# Design review: a nanobody against a Sphingomonadaceae PqqD family protein

Target, a PqqD family protein or one domain of it: MTNKFQRADGVFDAPLYEATVLLSVETSRYHELNDVGARVWALLDVPKSSDELVAILAAEFEVTPEDCRADIDMFLASLRHRKLIREL

Starting nanobody (VHH): QVQLQESGGGLVQSGGSLRLSCAASRNALRYLTIGWYRQAPGNQRELVASITRGGGTNYVDSVKGRFTISRDIAENTVYLQMNSLNPEDTAVYYCKGILRLLVRTLDYWGKGTQVTVSS

Computed backbone of the complex, before any changes:
């Protein structure tokens, strides 16, 4: 089973110094991402699974996939709860 | 995995200078906050100086004005310039790297380098 994630409709992003701020039109709420979170958001311009995100981030930050998998899964769950992404 | 290796320790007379290096594996330095710590015999390991990913520096009062932390991203190395050394600076000096991911922080330690200041 390959669950992919994509950005939800009506979510806009803007830079804020080293971070990114997301605005959801649906919820009228703001959400700030740190630089790693902004990188994940950028990668979701095309739908991706958590496995794909783990592989990319582990290579970029020179960490093992095991070190970052739970971190990424928790982050994706948080974004889904805030209706900033959806699971396909 | 990130690895850190210290070098540049040794024996120096009071009033002398040393420059410590902390080399990070691959290209990891650009994502790390680096701190220098020291541990004298019988004491706890204590922070001496740090440099953030953005280049901000911090020093404990006992070394302010004498020590300077700097980094070279291209060489993937952080330096600690230690001037006006005194015997109370004698310790093993450790490099610590801190990587902040999405919700977790990962810590990496070097093996340490001995600095001995004789009177």
């Amino acid at each position: 089973m390959t669950n992919k994630f994509q950005r939800a409709d009506g979510v806009f992003d803007a830079p804020l110094y080293e971070a990114t701020v997301l605005l959801s039109v649906e919820t009228s709420r703001y959400h700030e991402l740190n630089d790693v979170g902004a990188r994940v958001w950028a990668l979701l311009d095309v739908p991706k699974s958590s496995d794909e995100l783990v592989a990319i981030l582990a290579a970029e930050f020179e960490v093992t996939p095991e070190d970052c998998r739970a971190d990424i899964d928790m982050f994706l769950a948080s974004l889904r709860h805030r209706k900033l992404i959806r699971e396909l | 995995q990130v690895q850190l290796q210290e070098s540049g320790g040794g024996l120096v007379q009071s009033g002398g200078s040393l420059r410590l290096s902390c080399a990070a594996s691959r290209n990891a330095l650009r994502y790390l906050t680096i701190g220098w710590y020291r541990q004298a015999p019988g004491n706890q390991r204590e922070l001496v100086a740090s440099i953030t990913r953005g280049g901000g520096t911090n020093y404990v009062d006992s070394v302010k004005g004498r020590f300077t932390i700097s980094r070279d991203i291209a060489e993937n190395t952080v330096y600690l310039q230690m001037n006006s050394l005194n015997p109370e600076d004698t310790a093993v000096y450790y490099c610590k790297g801190i990587l902040r991911l999405l919700v977790r922080t990962l810590d990496y330690w070097g093996k340490g380098t001995q600095v001995t200041v004789s009177s």

The site combines hydrophobic target residues (V36, V40, L57, F61, V63, C68, I72, M74, F75) with acidic ones (D35, E60, E62, D67, D71), mostly on helices. At the start, the binder's CDR3 sets L101 against target C68 and L102 against V36, V40, I72 and F75, while its backbone hydrogen-bonds to N34 and D71. CDR1 meets target F61 and E62, and CDR2's R53 forms a salt bridge with target D35.

All structures and outcomes here come from computation, and none from experiment. Numbering is sequential along each chain. Mutations are always in the binder and are made on the template, the best design so far.

## 1. L32Y/L102I

This variant is a better predicted binder and becomes the template. In CDR1, L32 has no steady contact, whereas Y32 hydrogen-bonds to the backbone of target F61 and E62. I102 keeps target V36 and F75, loses V40 and I72, and adds G37 and a backbone hydrogen bond to N34. Binder Y108 also engages target V63 and D67. The tyrosine's new bonds are a plausible cause, though neither mutation is isolated.

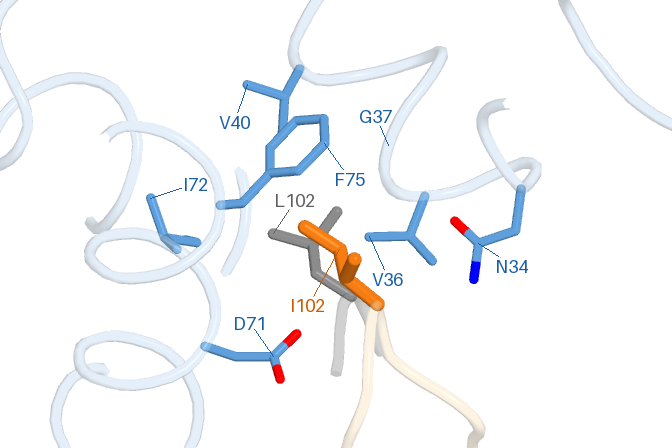
L102I near target V36, G37 and F75, with the old side chain gray, the new one orange and target residues blue. The close-ups each come from a single predicted structure, whose polar contacts are dashed; the discussion ignores those that don't recur across predictions.

## 2. Y32D/Y108F

The predicted effect is strongly negative, and the template stays. The variant cannot be placed reliably on the target. Both mutations remove a tyrosine hydroxyl, probably costing Y32's bonds to the target backbone and Y108's to D67. D32 also brings negative charge toward an acidic surface.

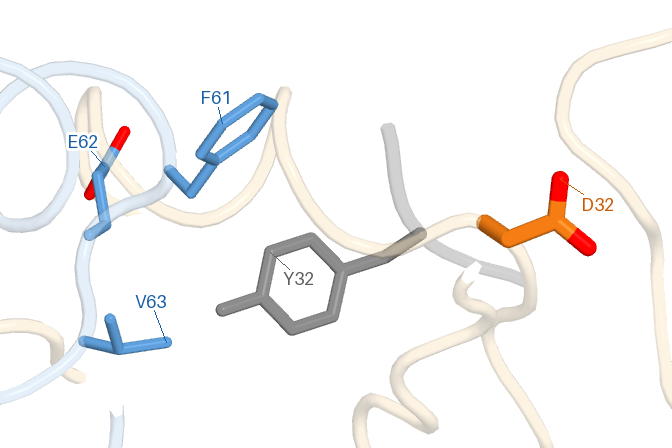
Y32D laid onto the template's pose, near target F61, E62 and V63.

## 3. R26N/L101Q

This pair is far inferior by the score and is dropped. Its binding mode is uncertain. R26 only grazes target A59 and E62, while L101 lies against C68. A polar glutamine in that hydrophobic setting is the likelier problem.

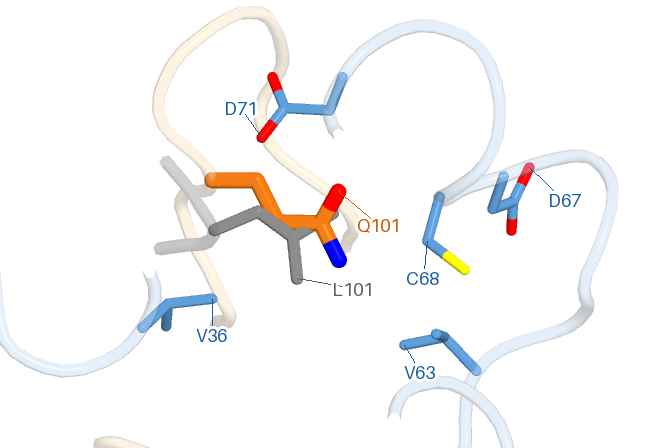
L101Q laid onto the template's pose, near target V36, V63 and C68.

## 4. L106M/Y108A

These CDR3 mutations are predicted to diminish binding and are not kept. M106 still touches target D67 but loses V63, and A108 loses both of the tyrosine's contacts, V63 and D67. Binder N27 and Y32 also lose hydrogen bonds to target E62, suggesting a looser hold on that whole loop.

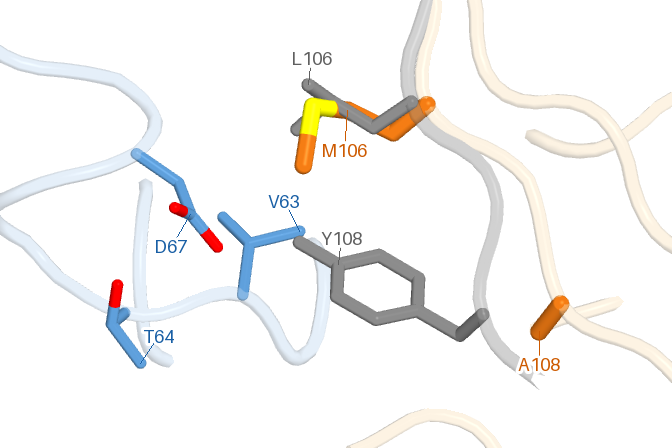
L106M/Y108A near target V63, T64 and D67.

## 5. I102L/L106F

The result is superior by the score and becomes the template. Restored L102 regains target V40 and I72, giving up G37 and the bond to N34. F106 trades V63 for D71 while keeping D67, and binder L101 gains target V36 and F61. Leucine branches farther from the backbone than isoleucine and may reach deeper, although F106 could share the credit.

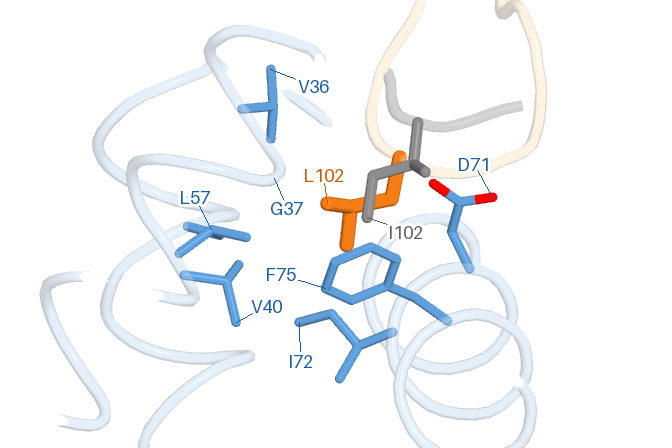
I102L near target V36, V40, I72 and F75.

## 6. Y31K/V103K/F106R

This is a much poorer predicted binder, so the template stands. K31 keeps target F61 but loses the tyrosine's hydrogen bond and packing with E60. K103 loses the valine's contacts with M74 and F75 and its backbone bond to D71. R106 gains a bond to the D67 backbone but leaves D71. Added positive charge apparently cannot replace close fit, even on this acidic site.

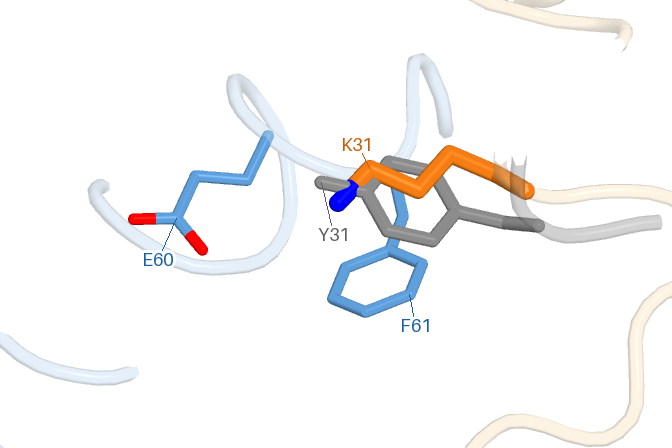
Y31K near target E60 and F61.

## 7. N27T/L101F/L102K

Predicted binding falls sharply, and the mutations are discarded. No dependable pose emerges. In the template, N27 holds target E62, L101 meets V36, F61 and C68, and L102 sits among V36, V40, I72 and F75. Burying a lysine there is probably costly, so this round says little about the other two mutations.

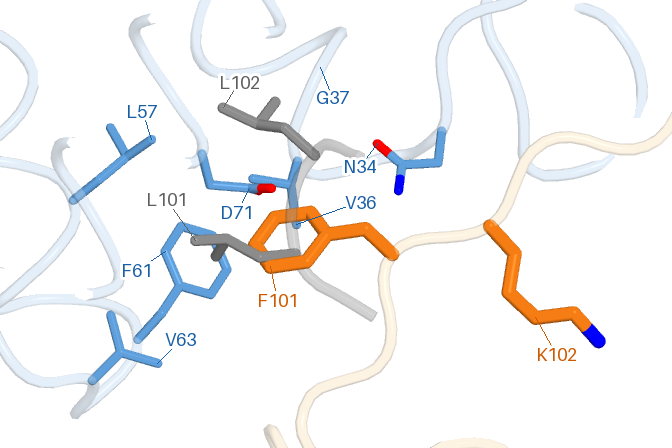
L101F/L102K laid onto the template's pose, near target V36, F61 and D71.

## 8. R53K/L102V

The predicted effect is large and negative, and the template is unchanged. The model settles on no clear pose. Lysine keeps the charge but may not reproduce R53's salt bridge to target D35, and the shorter valine may underfill L102's pocket.

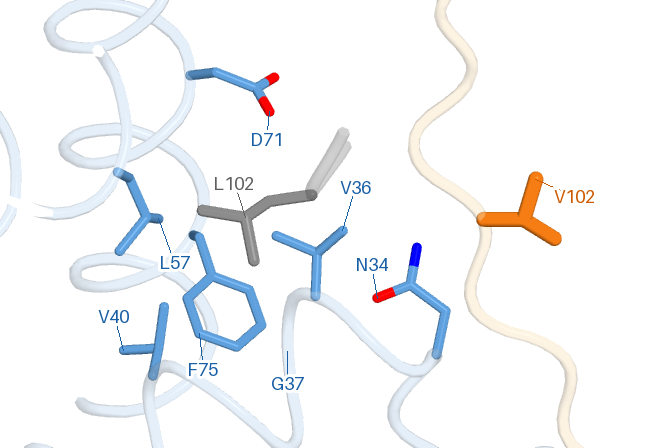
L102V laid onto the template's pose, near target V36, V40 and F75.

## 9. Y31L/L102I

This variant is far inferior by the score and is set aside. Its placement is unreliable. Leucine cannot make Y31's side-chain hydrogen bond to target E60. Since I102 was tolerated in round 1, suspicion falls mainly on Y31L, though the template has changed since then.

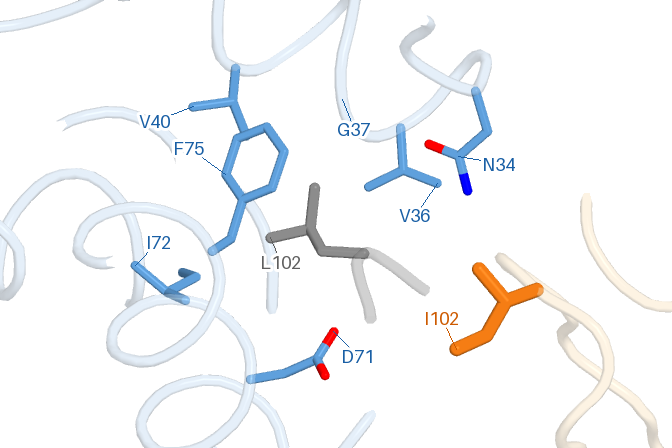
L102I laid onto the template's pose, near target V36, V40 and I72.

## 10. T52S/R100N/L101F

These mutations are predicted to boost binding, and all three enter the template. F101 keeps the leucine's backbone bond to target N34 and its packing with V36, F61, C68 and D71, then adds L57, V63 and I72. Position 52 has no steady contact before or after, and position 100 only brushes target N34 and V36. The larger ring filling a hydrophobic cavity is the likeliest explanation, which also points away from L101F as the trouble in round 7.

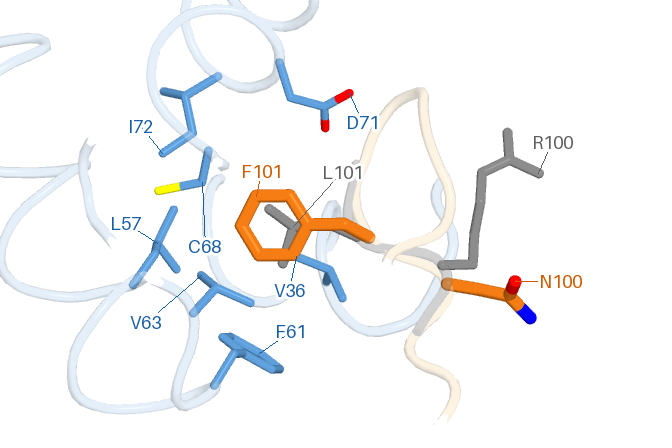
L101F/R100N near target V36, L57, F61, V63 and I72.

## 11. R53Y/N100T/F101L

A much poorer predicted binder results, and the template holds. Y53 forfeits the salt bridge and hardly reaches target D35. L101 gives up L57, V63 and I72, while position 100 remains peripheral. Earlier templates managed with L101, so the lost salt bridge probably adds to the drop.

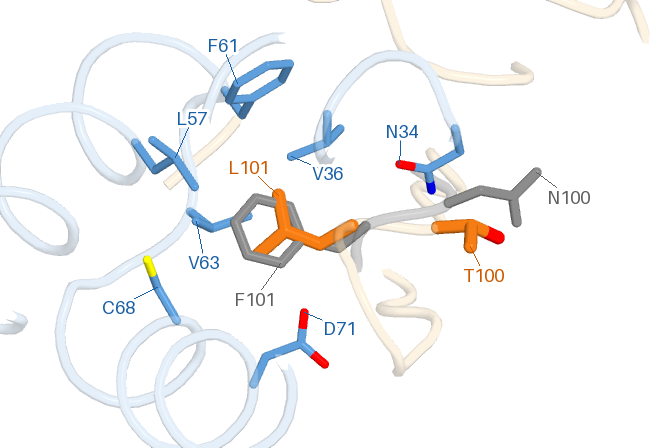
F101L/N100T near target V36, L57, F61 and V63.

## 12. L102G/V103G/Y108L

The predicted effect is heavily negative, and nothing is carried forward. The pose is unresolved. The glycines remove the side chains covering target V40, I72, M74 and F75 and may make CDR3 too flexible. L108 also lacks the hydroxyl to bond with target D67.

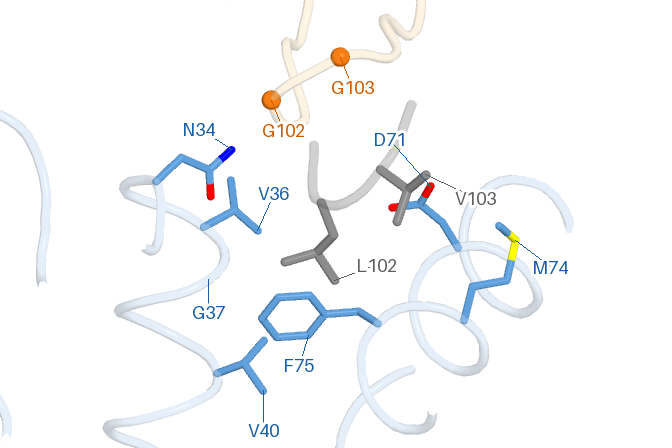
L102G/V103G laid onto the template's pose, near target V40, M74 and F75.

## 13. G56T/I98S

Predicted binding is essentially unchanged, and the template is retained. Neither binder position, 56 in CDR2 or 98 in CDR3, has a steady target contact before or after. Binder F106 picks up target D71 without evident benefit.

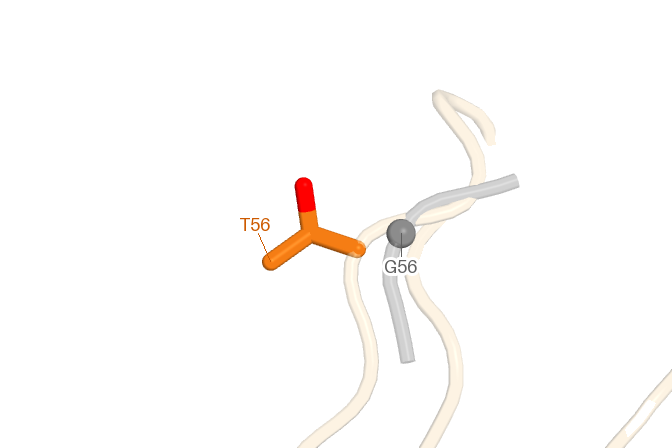
G56T, with no target residue close enough to draw.

## 14. I98S/T105I

This pair is about level by the score and is not adopted. Both CDR3 positions remain without steady target contacts. Binder F106 adds target C68 and D71, again to no clear effect.

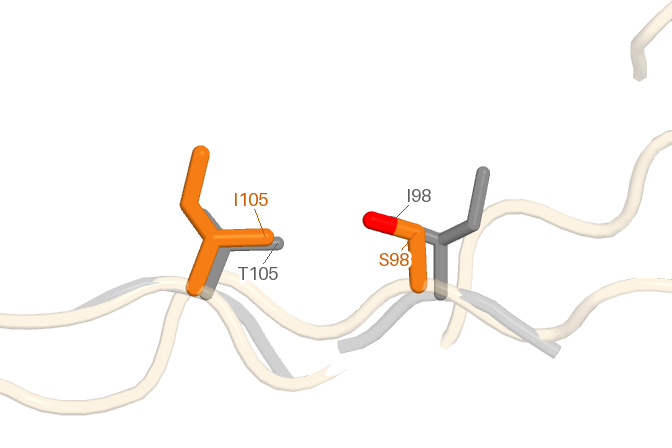
I98S/T105I, with no target residue close enough to draw.

## 15. G56T/T105I

The combination is predicted to diminish binding greatly and is rejected. It yields no trustworthy pose, although each mutation was tolerated alongside I98S. Neither position has a steady target contact in the template, so the contacts do not explain this result.

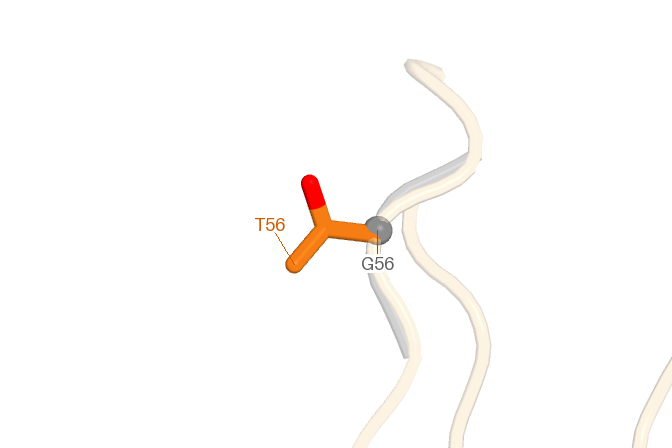
G56T laid onto the template's pose, with no target residue close enough to draw.

## 16. Y31H/V103L/Y108D

This is a far poorer predicted binder, leaving the template in place. The complex is poorly defined. The shorter H31 may miss target E60, L103 may crowd the valine's spot by D71 and M74, and D108 would face a like charge at D67. Their shares cannot be separated.

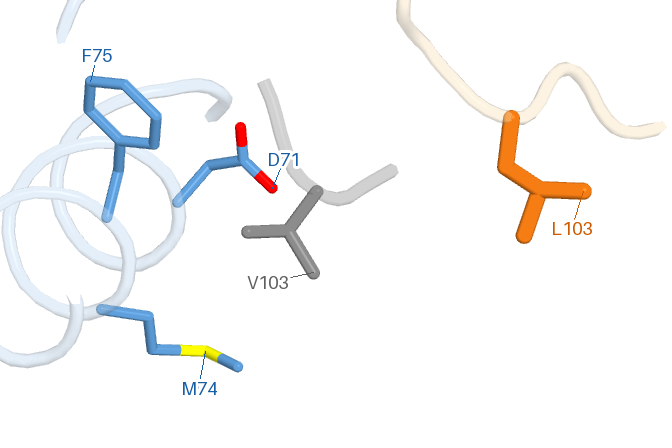
V103L laid onto the template's pose, near target D71, M74 and F75.

## 17. N27S/F101A/R104K

The variant is far inferior by the score, and the template remains. No convincing pose is found. A101 would empty the cavity that F101 fills. S27 may lose the asparagine's bond to the target E60 backbone, and K104 may not match the arginine, which both pairs with target D71 and bonds to the D67 backbone.

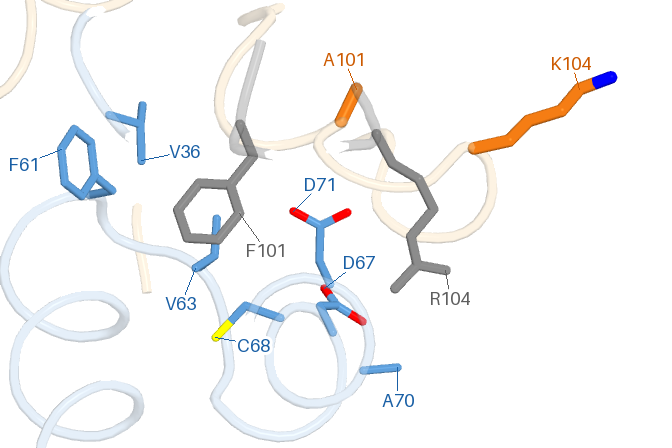
F101A/R104K laid onto the template's pose, near target F61, V63, D67 and D71.

## The best design

The round 10 template is best overall, carrying L32Y/T52S/R100N/L101F/L106F. It is a far better predicted binder than the start, and its interface is modelled with confidence.

Final sequence: QVQLQESGGGLVQSGGSLRLSCAASRNALRYYTIGWYRQAPGNQRELVASISRGGGTNYVDSVKGRFTISRDIAENTVYLQMNSLNPEDTAVYYCKGILNFLVRTFDYWGKGTQVTVSS

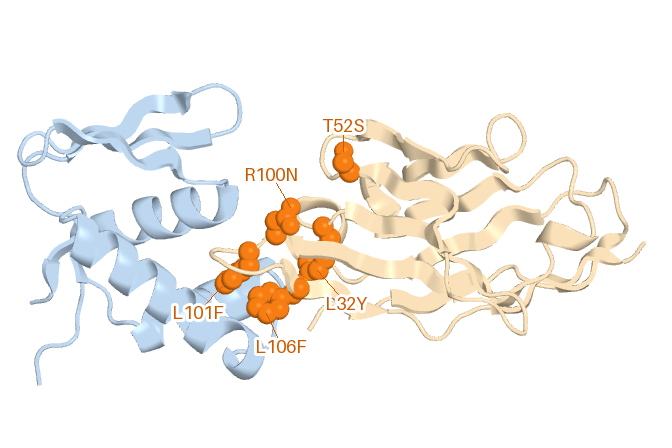
The final complex, with the target pale blue, the binder pale orange and side chains that differ from the start as orange spheres.

## What this target wants

The predictions favor a hydrophobic CDR3 tip: phenylalanine at 101 against target L57, F61, V63 and I72, leucine at 102 against V36, V40 and F75, and valine at 103 beside M74. Backbone hydrogen bonds to target N34 and D71 hold this segment, and F106 rests on D67.

Around it, they favor side chains that make specific polar contacts. Binder Y31, Y32 and N27 engage target E60, F61 and E62, and Y108 bonds to D67. R53 and R104 form salt bridges with target D35 and D71.

They disfavor polar, charged or very small residues at 101 to 103, replacement of those tyrosines or arginines, and added acids facing the site. Because every round combines mutations, these single-position preferences are inferences. Binder positions 52, 56, 98, 100 and 105 make little or no contact, but combinations of changes there still need checking.